Substitutions in a nanobody designed against a Kineosporia aminotransferase

The target is a class IV aminotransferase from Kineosporia: MPDVKERWTGPGRFAPAPNLISPVEVADSWLVDDGRCRGLDLHRARFTRSCGGGERFFDDVVARLPRSGRWFPRVELAQGEFTVQVRPAPPIATEVALRLPGVPDPRRRPSVKGPDLETLVQLRAQTGDGREPVLLSPEGWVREGALSSLMWWRGEVLCAPPEGPGLLPSVTRALVLQIAAGRAQEVRFEQVQAEELAGLECWSMSALHGIRSTGNQVRREAWQAELLGLAAEM

The starting nanobody, numbered sequentially along its chain: EVQLVESGGGLVQPGGSLTLSCAASGFTSNIYFSAWYRQAPGKKRELVAYIVGEFFILYMKSVKGRFTISRDNAKNSVYLQMNSLRAEDTAVYYCAATESSGSKQYWGQGTLVTVSS

A model of the two together, with the target as the first chain:
């Protein structure tokens, strides 16, 4: 049943679950577009490692996902139970503005998707302006957006924050780095202060939207087309 | 002072195998992120494989299934197992790494791999 939260009860078995309010320990979501997904292996690896298991659950979910239409499934671990909700995909956007200046990162576990998700959603909603908040390290360096990864351009060099335990391992960031490698694109990993981003061509990247530009930029369309081209059948 | 030193490069025939090693010294915490890059003559440096937190692994498309990145925290080392080597794999291979207590990315000096037919 689309849009109904279901709990995994064993190999190949699901039952309806009420929409309970429980602290989420691990979560993940990805776009399913006519049965095709970007980076599904990476989503699986991230979810199952954070859960310390759940490979059979994840594979059972994938086997059940619709092969037509656009969907944005949400998998969760909470209080020892695995659940899935197969949601229709929200509208996909091409642009977003960053909320500057950035704010201190409120996450308790930045490298795990789930425990801080409610906090991040509330942070994004707080001003009602649709802007993406920018999260900062204790030293003031840009980490990522509240619900996205960030990259920026310095001339012909694609830049990103260095990998570290302060960042969520991002599927879309990894795929964009794969595209960059295939293009022999010069990439630089650098620490940056949030005010510098205002003058740069920046990308906000997420599993739902892919690449969104933070301005009127030509590069986005070509890179987004290649990113969508990495999608593979489930 | 932090240093990354690659080793294991050399001359190998097509279809052969090599293991590259990258030894980290001067880290005060475990390796968190590590990657292998390569630069062929006349080309820009490109990402080959990377690993985040021991589990989030990415390979460039042309090496997936042939190369394996791994890490040994006890030896503070990163490895690239290269199998079924092809002439197009000829390049200088560079190791990059970040330790878990920091965000600075360090680079090695590189090791040459030559695959000749």
């Amino acid at each position: 049943m689309p849009d109904v939260k279901e709990r995994w009860t064993g190999p190949g078995r699901f039952a309806p679950a009420p929409n309970l309010i429980s602290p989420v320990e691990v979560a993940d979501s990805w776009l399913v577009d006519d049965g095709r997904c970007r980076g599904l292996d990476l989503h699986r690896a991230r979810f199952t490692r954070s859960c310390g298991g759940g490979e059979r659950f994840f594979d059972d979910v994938v086997a059940r996902l619709p092969r037509s239409g656009r969907w944005f499934p949400r998998v969760e671990l909470a209080q020892g139970e695995f659940t899935v909700q197969v949601r229709p995909a929200p509208p996909i956007a091409t642009e977003v503005a960053l909320r500057l200046p950035g704010v201190p990162d409120p996450r308790r576990r930045p490298s795990v998707k789930g425990p801080d998700l409610e906090t991040l959603v509330q942070l994004r909603a707080q001003t009602g302006d649709g802007r993406e908040p920018v999260l900062l390290s204790p030293e003031g360096w840009v980490r990522e957006g509240a619900l996205s990864s960030l990259m920026w351009w310095r001339g012909e060099v694609l830049c990103a924050p260095p990998e570290g335990p302060g960042l969520l391992p991002s599927v879309t960031r990894a795929l964009v780095l794969q595209i960059a490698a295939g293009r022999a694109q010069e990439v630089r990993f650098e620490q940056v202060q949030a005010e510098e981003l205002a003058g740069l061509e920046c990308w906000s990247m997420s599993a739902l939207h892919g690449i969104r530009s933070t301005g009127n930029q030509v590069r986005r369309e070509a890179w987004q087309a290649e990113l969508l081209g990495l999608a593979a059948e489930m | 002072e932090v240093q990354l030193v690659e080793s294991g490069g050399g001359l190998v025939q097509p279809g052969g195998s090599l293991t590259l090693s990258c030894a980290a010294s001067g880290f005060t915490s475990n390796i968190y992120f590590s990657a292998w890059y390569r630069q062929a003559p006349g080309k820009k440096r490109e990402l080959v494989a990377y690993i985040v937190g021991e589990f989030f692994i990415l390979y460039m498309k042309s090496v997936k299934g042939r190369f394996t990145i791994s890490r040994d925290n006890a030896k503070n080392s990163v490895y690239l197992q290269m199998n079924s080597l092809r002439a197009e794999d000829t390049a200088v291979y560079y190791c990059a790494a970040t330790e878990s207590s920091g965000s600075k990315q360090y680079w090695g000096q590189g090791t040459l791999v030559t695959v000749s037919s």

All structures and effects on binding here are computed predictions, not measurements.

1. Is changing the binder's Tyr50 to Phe favourable or unfavourable for binding? It is predicted to be unfavourable, so the starting design remains the parent sequence. Tyr50, in CDR2, rests against Ala174 and Leu177 of a target helix, whereas Phe50 meets the target's Gln178 instead. The whole binder shifts, and its Leu58 loses contact with the target's Ala174. The hydroxyl may help settle the pose in this sequence.

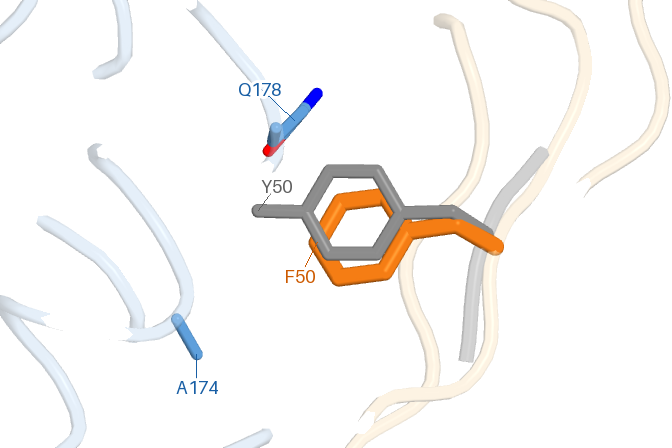
Tyr50 to Phe near target Ala174 and Gln178, with the old binder laid onto the new pose, the old side chain gray, the new one orange and target residues blue. These views use one predicted model apiece and draw its polar contacts as dashes; the text goes by what most predictions agree on, which may be fewer bonds.

2. If the binder's Phe33 were changed to Tyr, would binding suffer? No, predicted binding improves, and Tyr33 enters the parent sequence. Both rings lie against Glu163 in a target loop. A hydroxyl at this CDR1 position may suit the polar surroundings, but no new hydrogen bond appears to explain the gain.

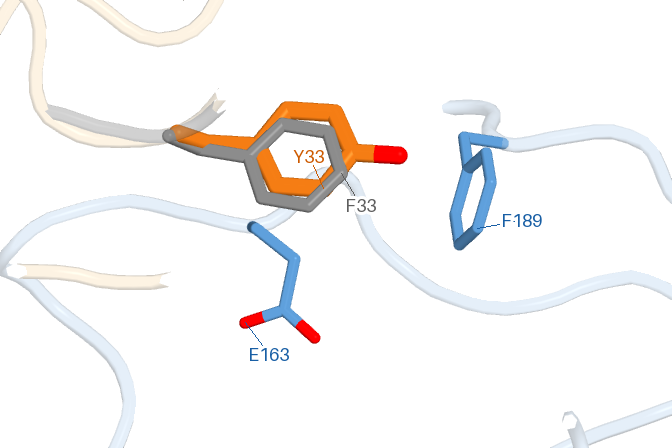
Phe33 to Tyr, with target Glu163 and Phe189.

3. Is the binder substitution Phe55 to Tyr predicted to strengthen or weaken binding? Neither; predicted binding stays about the same, and the parent sequence keeps Phe55. Either ring in this CDR2 position sits against Ala45, Arg46 and Arg49 on a target helix, which suggests that the hydroxyl fits but adds little.

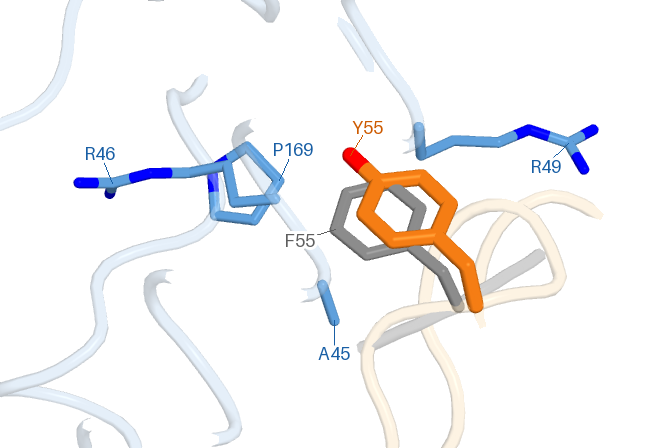
Phe55 to Tyr, with target Ala45, Arg46, Arg49 and Pro169.

4. Is it true that changing the binder's Tyr33 to Arg makes it bind less tightly than the parent sequence? True, it is predicted to bind far less tightly, and Tyr33 stays. Arg33 still touches the target's Glu163 and also reaches its Phe189, while the binder's Phe55 loses the target's Ala45. No salt bridge forms despite the opposite charges, so the flexible arginine may give up the fit of a ring for little in return.

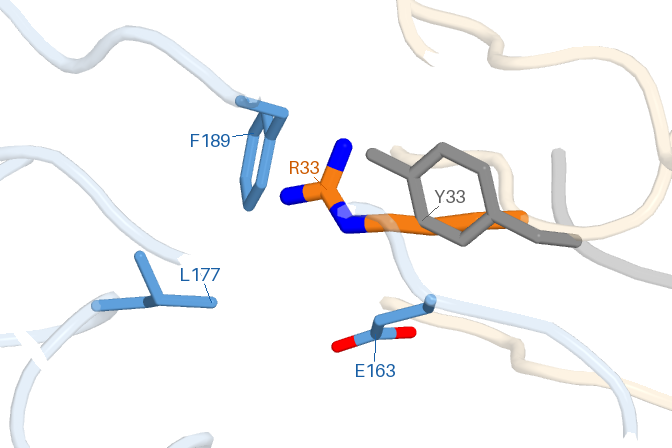
Tyr33 to Arg, with target Glu163, Leu177 and Phe189.

5. If Tyr33 to Lys, Tyr59 to Asn and Gly102 to Tyr were the only differences from the parent sequence, would binding remain the same? No, it is expected to fall sharply, and none is kept. In the parent sequence, Tyr33 leans on the target's Glu163, while Tyr59 and Gly102 only graze the target's Gln178 and Pro165, respectively. The variant cannot be placed reliably, so its contacts are unknown. A positive side chain at 33 echoes round 4, but any of the three could be responsible.

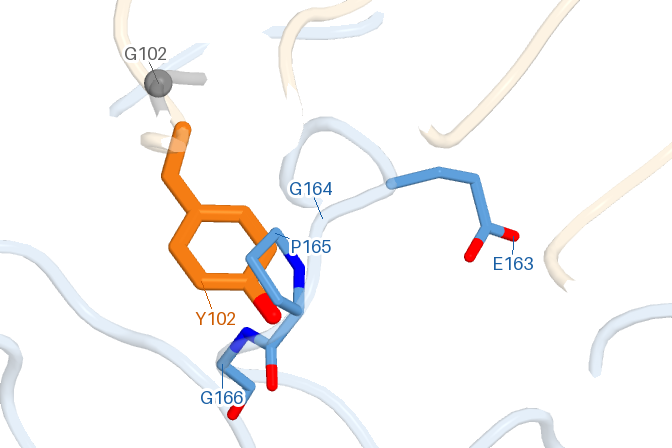
Gly102 to Tyr near target Glu163, Gly164, Pro165 and Gly166, with the variant laid onto the earlier design's pose.

6. Are Tyr32 to His, Tyr50 to Arg and Phe55 to Asn, made together in the binder, favourable or unfavourable? They are predicted to be strongly unfavourable, and the parent sequence stands. The original rings cover separate target patches: Tyr32 lies on Gly164 and Pro165, Tyr50 on Ala174 and Leu177, and Phe55 on Ala45, Arg46 and Arg49. No trustworthy pose emerges for the variant. More polar side chains probably sacrifice much of this packing, though their individual effects cannot be separated.

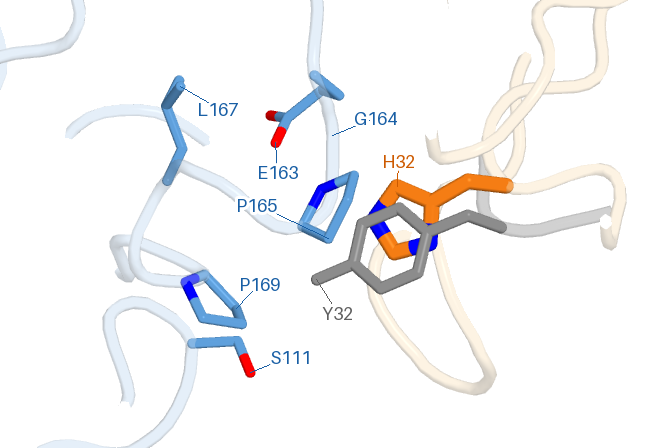
Tyr32 to His, with target residues including Glu163, Gly164 and Pro165.

7. If the binder's Glu54 were changed to Asp, would binding suffer? No, modelled binding improves, and Asp54 is carried forward. Both acids form a salt bridge from CDR2 to the target's Arg49. With the shorter one, the binder's Tyr59 gains a backbone hydrogen bond to the target's Gln178, although the binder's Phe55 leaves the target's Ala45. Holding the same charge on a shorter tether may let the loop seat better.

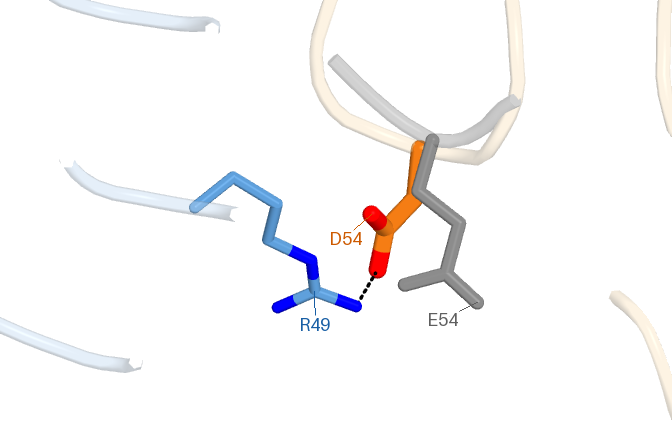
Glu54 to Asp, with target Arg49.

8. Are the binder substitutions Asp54 to Lys, Phe56 to Asn and Ser103 to Leu predicted to strengthen or weaken binding? They are predicted to weaken it greatly, and all are dropped. In the parent sequence, Asp54 pairs with the target's Arg49, Ser103 hydrogen-bonds to the target's Gln191, and Phe56 nestles among the target's Leu42, Arg46, Pro169, Ser170, Val171 and Ala174. The variant's placement is too uncertain to read. Charge repulsion at 54 and the loss of a large hydrophobic ring at 56 are plausible causes, but neither is tested alone.

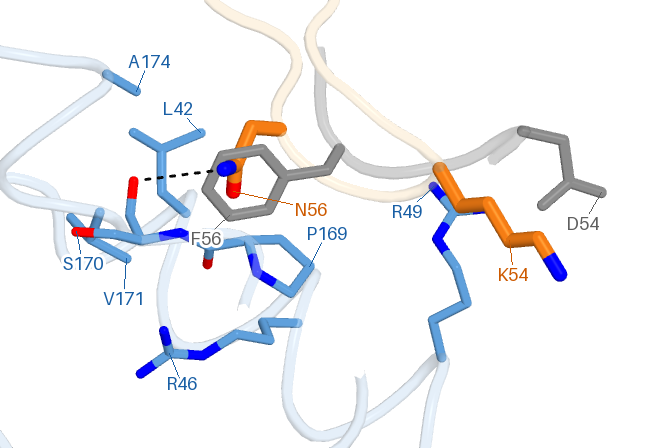
Phe56 to Asn and Asp54 to Lys, with target residues including Leu42, Arg46, Arg49 and Pro169.

9. Is it true that changing the binder's Phe55 to Val loosens binding? True, computed binding is far weaker, so Phe55 remains. The ring lies against the target's Arg46 and Arg49, whereas valine touches Arg46 and Pro169. Elsewhere, the binder's Tyr59 loses its hydrogen bond to the target's Gln178, and the binder's Lys64 loses a salt bridge with the target's Asp41. A broad aromatic face can lie along arginine side chains, and a short, branched residue apparently cannot span both.

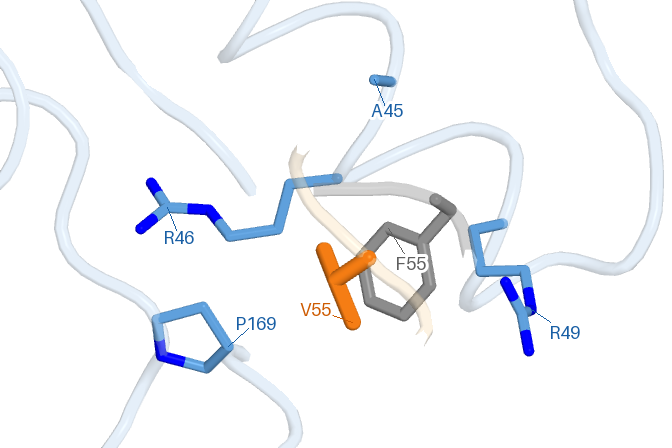
Phe55 to Val, with target Ala45, Arg46, Arg49 and Pro169.

10. If Asp54 to Gln, Phe56 to Met and Ser103 to Asn were the only differences from the parent sequence, would binding remain the same? No, it is predicted to decrease greatly, and the set is discarded. Gln54 still meets the target's Arg49, but a hydrogen bond replaces the salt bridge. Met56 retains the target's Leu42, Arg46 and Pro169 while losing Ser170, Val171 and Ala174. Asn103 preserves the hydrogen bond to the target's Gln191, but the binder's Tyr59 loses its bond to the target's Gln178. The missing charge pair and thinner packing seem the likeliest causes, in unknown proportions.

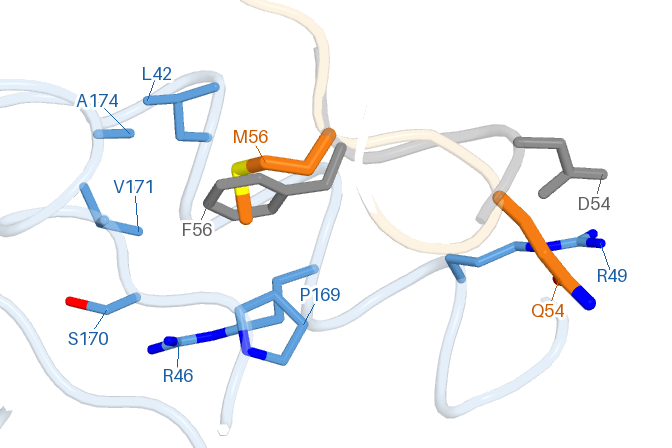
Phe56 to Met and Asp54 to Gln, with target residues including Arg49, Ser170, Val171 and Ala174.

11. Is combining Asp54 to Glu, Phe55 to Tyr and Ser103 to Arg in the binder favourable or unfavourable? The prediction is strongly unfavourable, leaving the parent sequence unchanged. Glu54 keeps the salt bridge to the target's Arg49, Tyr55 adds contact with the target's Ala45, and Arg103 trades a hydrogen bond to the target's Gln191 for a salt bridge with its Glu139. The binder's Tyr59 again loses its backbone hydrogen bond. Undoing round 7 probably explains part of the loss. Only Arg103 separates this variant from the one in round 3, so it may add a cost despite its new salt bridge.

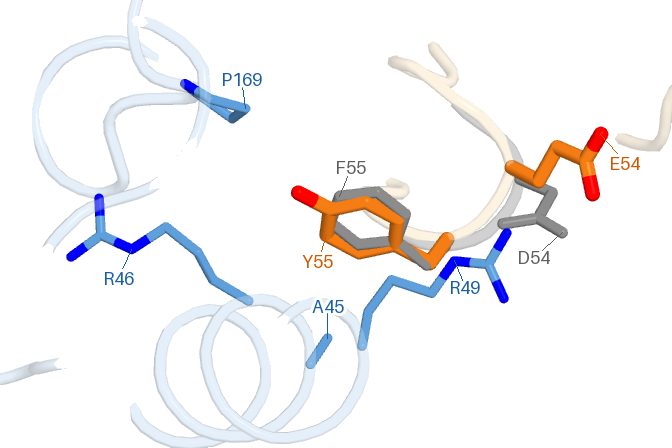
Phe55 to Tyr and Asp54 to Glu, with target Ala45, Arg46, Arg49 and Pro169.

12. If Val52 to Ile, Phe55 to Tyr and Thr98 to Val were made in the binder, would binding suffer? No, it is expected to improve, and all three join the parent sequence. Ile52 sits against the target's Glu163 and Pro169 as valine does, and Tyr55 covers the target's Ala45 as well as Arg46 and Arg49. Val98, in CDR3, gives up a hydrogen bond to the backbone of the target's Glu163 and merely brushes that loop. The binder's Lys61 gains contact with the target's Gln178, while the binder's Lys64 loses its salt bridge to the target's Asp41. Since Tyr55 alone is neutral in round 3, fuller packing by isoleucine is a possible explanation, but no single substitution can take the credit.

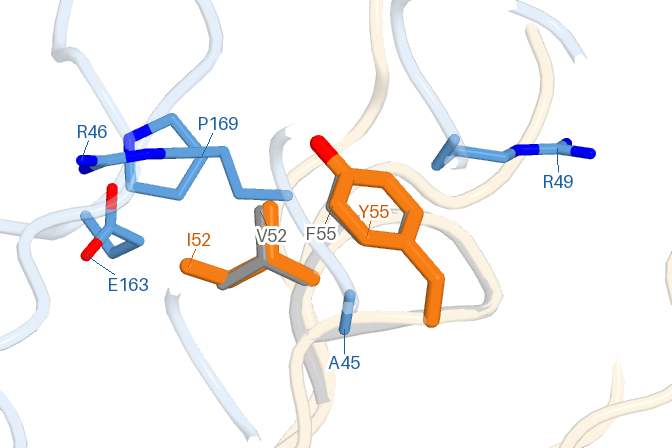
Phe55 to Tyr and Val52 to Ile, with target Ala45, Arg46, Arg49, Glu163 and Pro169.

13. Are the binder substitutions Tyr55 to Gln, Tyr59 to Thr and Ser100 to Met predicted to strengthen or weaken binding? They are predicted to weaken it severely, and none is retained. The binder adopts a different pose. Gln55 leaves the target's Ala45, Arg46 and Arg49 for a glancing contact with its Gln126. Thr59 makes no lasting contact, forfeiting the hydrogen bond to the target's Gln178. Position 100 goes from skimming the target's Pro165 to a backbone hydrogen bond with its Arg99. Losing the ring at 55 is a likely contributor, as round 9 suggests, though the other substitutions may matter too.

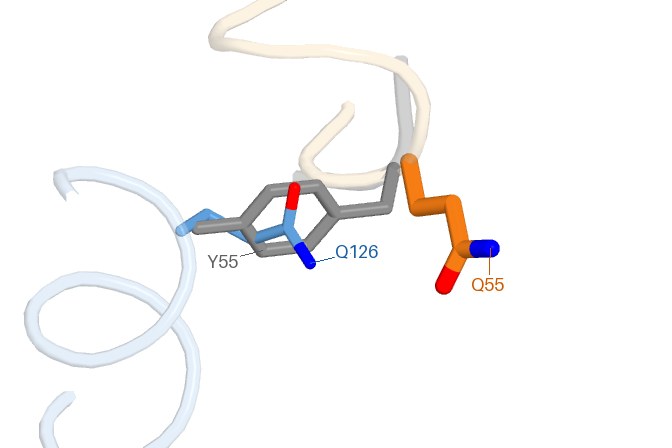
Tyr55 to Gln near target Gln126, with the old binder laid onto the new pose.

14. Is it true that changing the binder's Ser103 to Asp makes it bind less tightly? False; predicted binding is roughly equal, and the parent sequence keeps Ser103. This CDR3 serine now only lightly touches the target's Pro162 and Gln191. Aspartate forms a hydrogen bond to Gln191 but brings its negative charge near the target's Glu139, so the two effects may cancel.

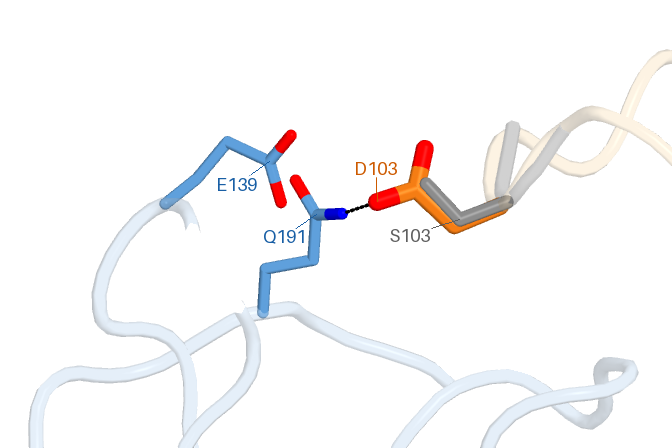
Ser103 to Asp, with target Glu139 and Gln191.

15. If Tyr33 to Phe were the only difference from the parent sequence, would binding remain the same? Yes, modelled binding is about the same, and Tyr33 is retained. Either ring rests on the target's Glu163. The hydroxyl that helps in round 2 appears dispensable in this later sequence, and the contacts do not show why.

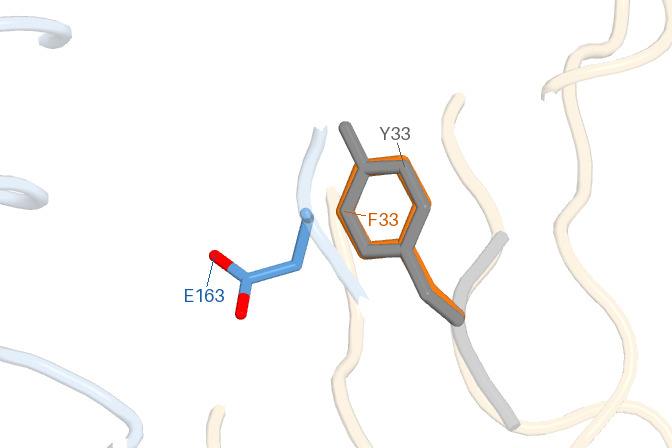
Tyr33 to Phe, with target Glu163.

16. Is Tyr50 to Phe favourable or unfavourable in the current parent sequence? Neither; it looks neutral in the prediction, and Tyr50 stays. Both rings contact the target's Ala174, and the shift seen in round 1 does not recur. The substitutions adopted since then may hold the binder steadily enough that it no longer depends on this hydroxyl.

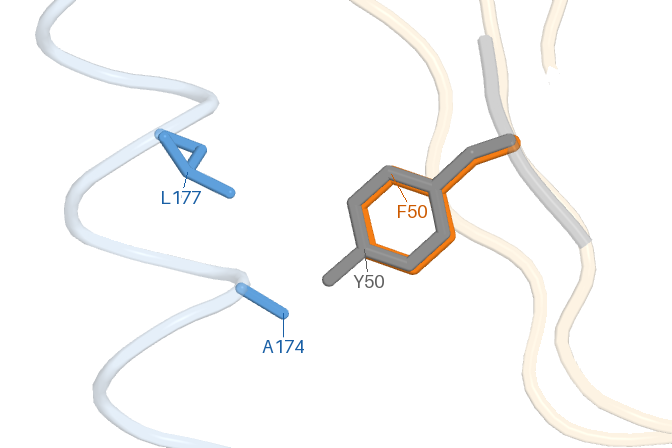
Tyr50 to Phe, with target Ala174 and Leu177.

The best design overall comes from round 12 and carries Phe33 to Tyr, Val52 to Ile, Glu54 to Asp, Phe55 to Tyr and Thr98 to Val. It is predicted to bind far better than the starting nanobody, with a confidently modelled interface.

Its sequence is: EVQLVESGGGLVQPGGSLTLSCAASGFTSNIYYSAWYRQAPGKKRELVAYIIGDYFILYMKSVKGRFTISRDNAKNSVYLQMNSLRAEDTAVYYCAAVESSGSKQYWGQGTLVTVSS

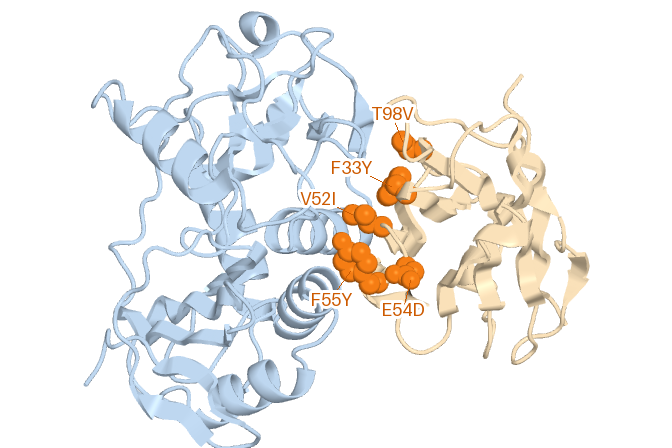
The whole final complex, with the target pale blue, the binder pale orange and side chains that differ from the start as orange spheres.

What does this target want from a binder? The predictions favour an interface centred on CDR2. Position 54 does best with a short acid facing the target's Arg49, and position 55 with Phe or Tyr across the target's Arg46 and Arg49. The binder's Phe56 fills the largely hydrophobic patch around the target's Leu42, Pro169, Val171 and Ala174, although it is only ever replaced alongside other residues. The binder's Ile52 and Leu58 add nonpolar packing, with Ile52 favoured as part of a set with Tyr55 and Val98. A backbone hydrogen bond from the binder's Tyr59 to the target's Gln178 accompanies the best designs.

Around this core, the favoured binder has rings at 32 and 33 against the target loop from Glu163 to Pro165, and at 50 against the target's Ala174. Tyr is the safer choice at 33 and 50, though Phe serves at either in the final sequence. The binder's framework adds Lys44, paired with the target's Glu186, and Lys61, against the target's Gln178 and Leu230, neither of them tested by substitution. The predictions argue against a positive charge at 33 or a nonaromatic residue at 55 and, less directly, against removing the acid at 54, replacing Phe56 or placing Arg at 103.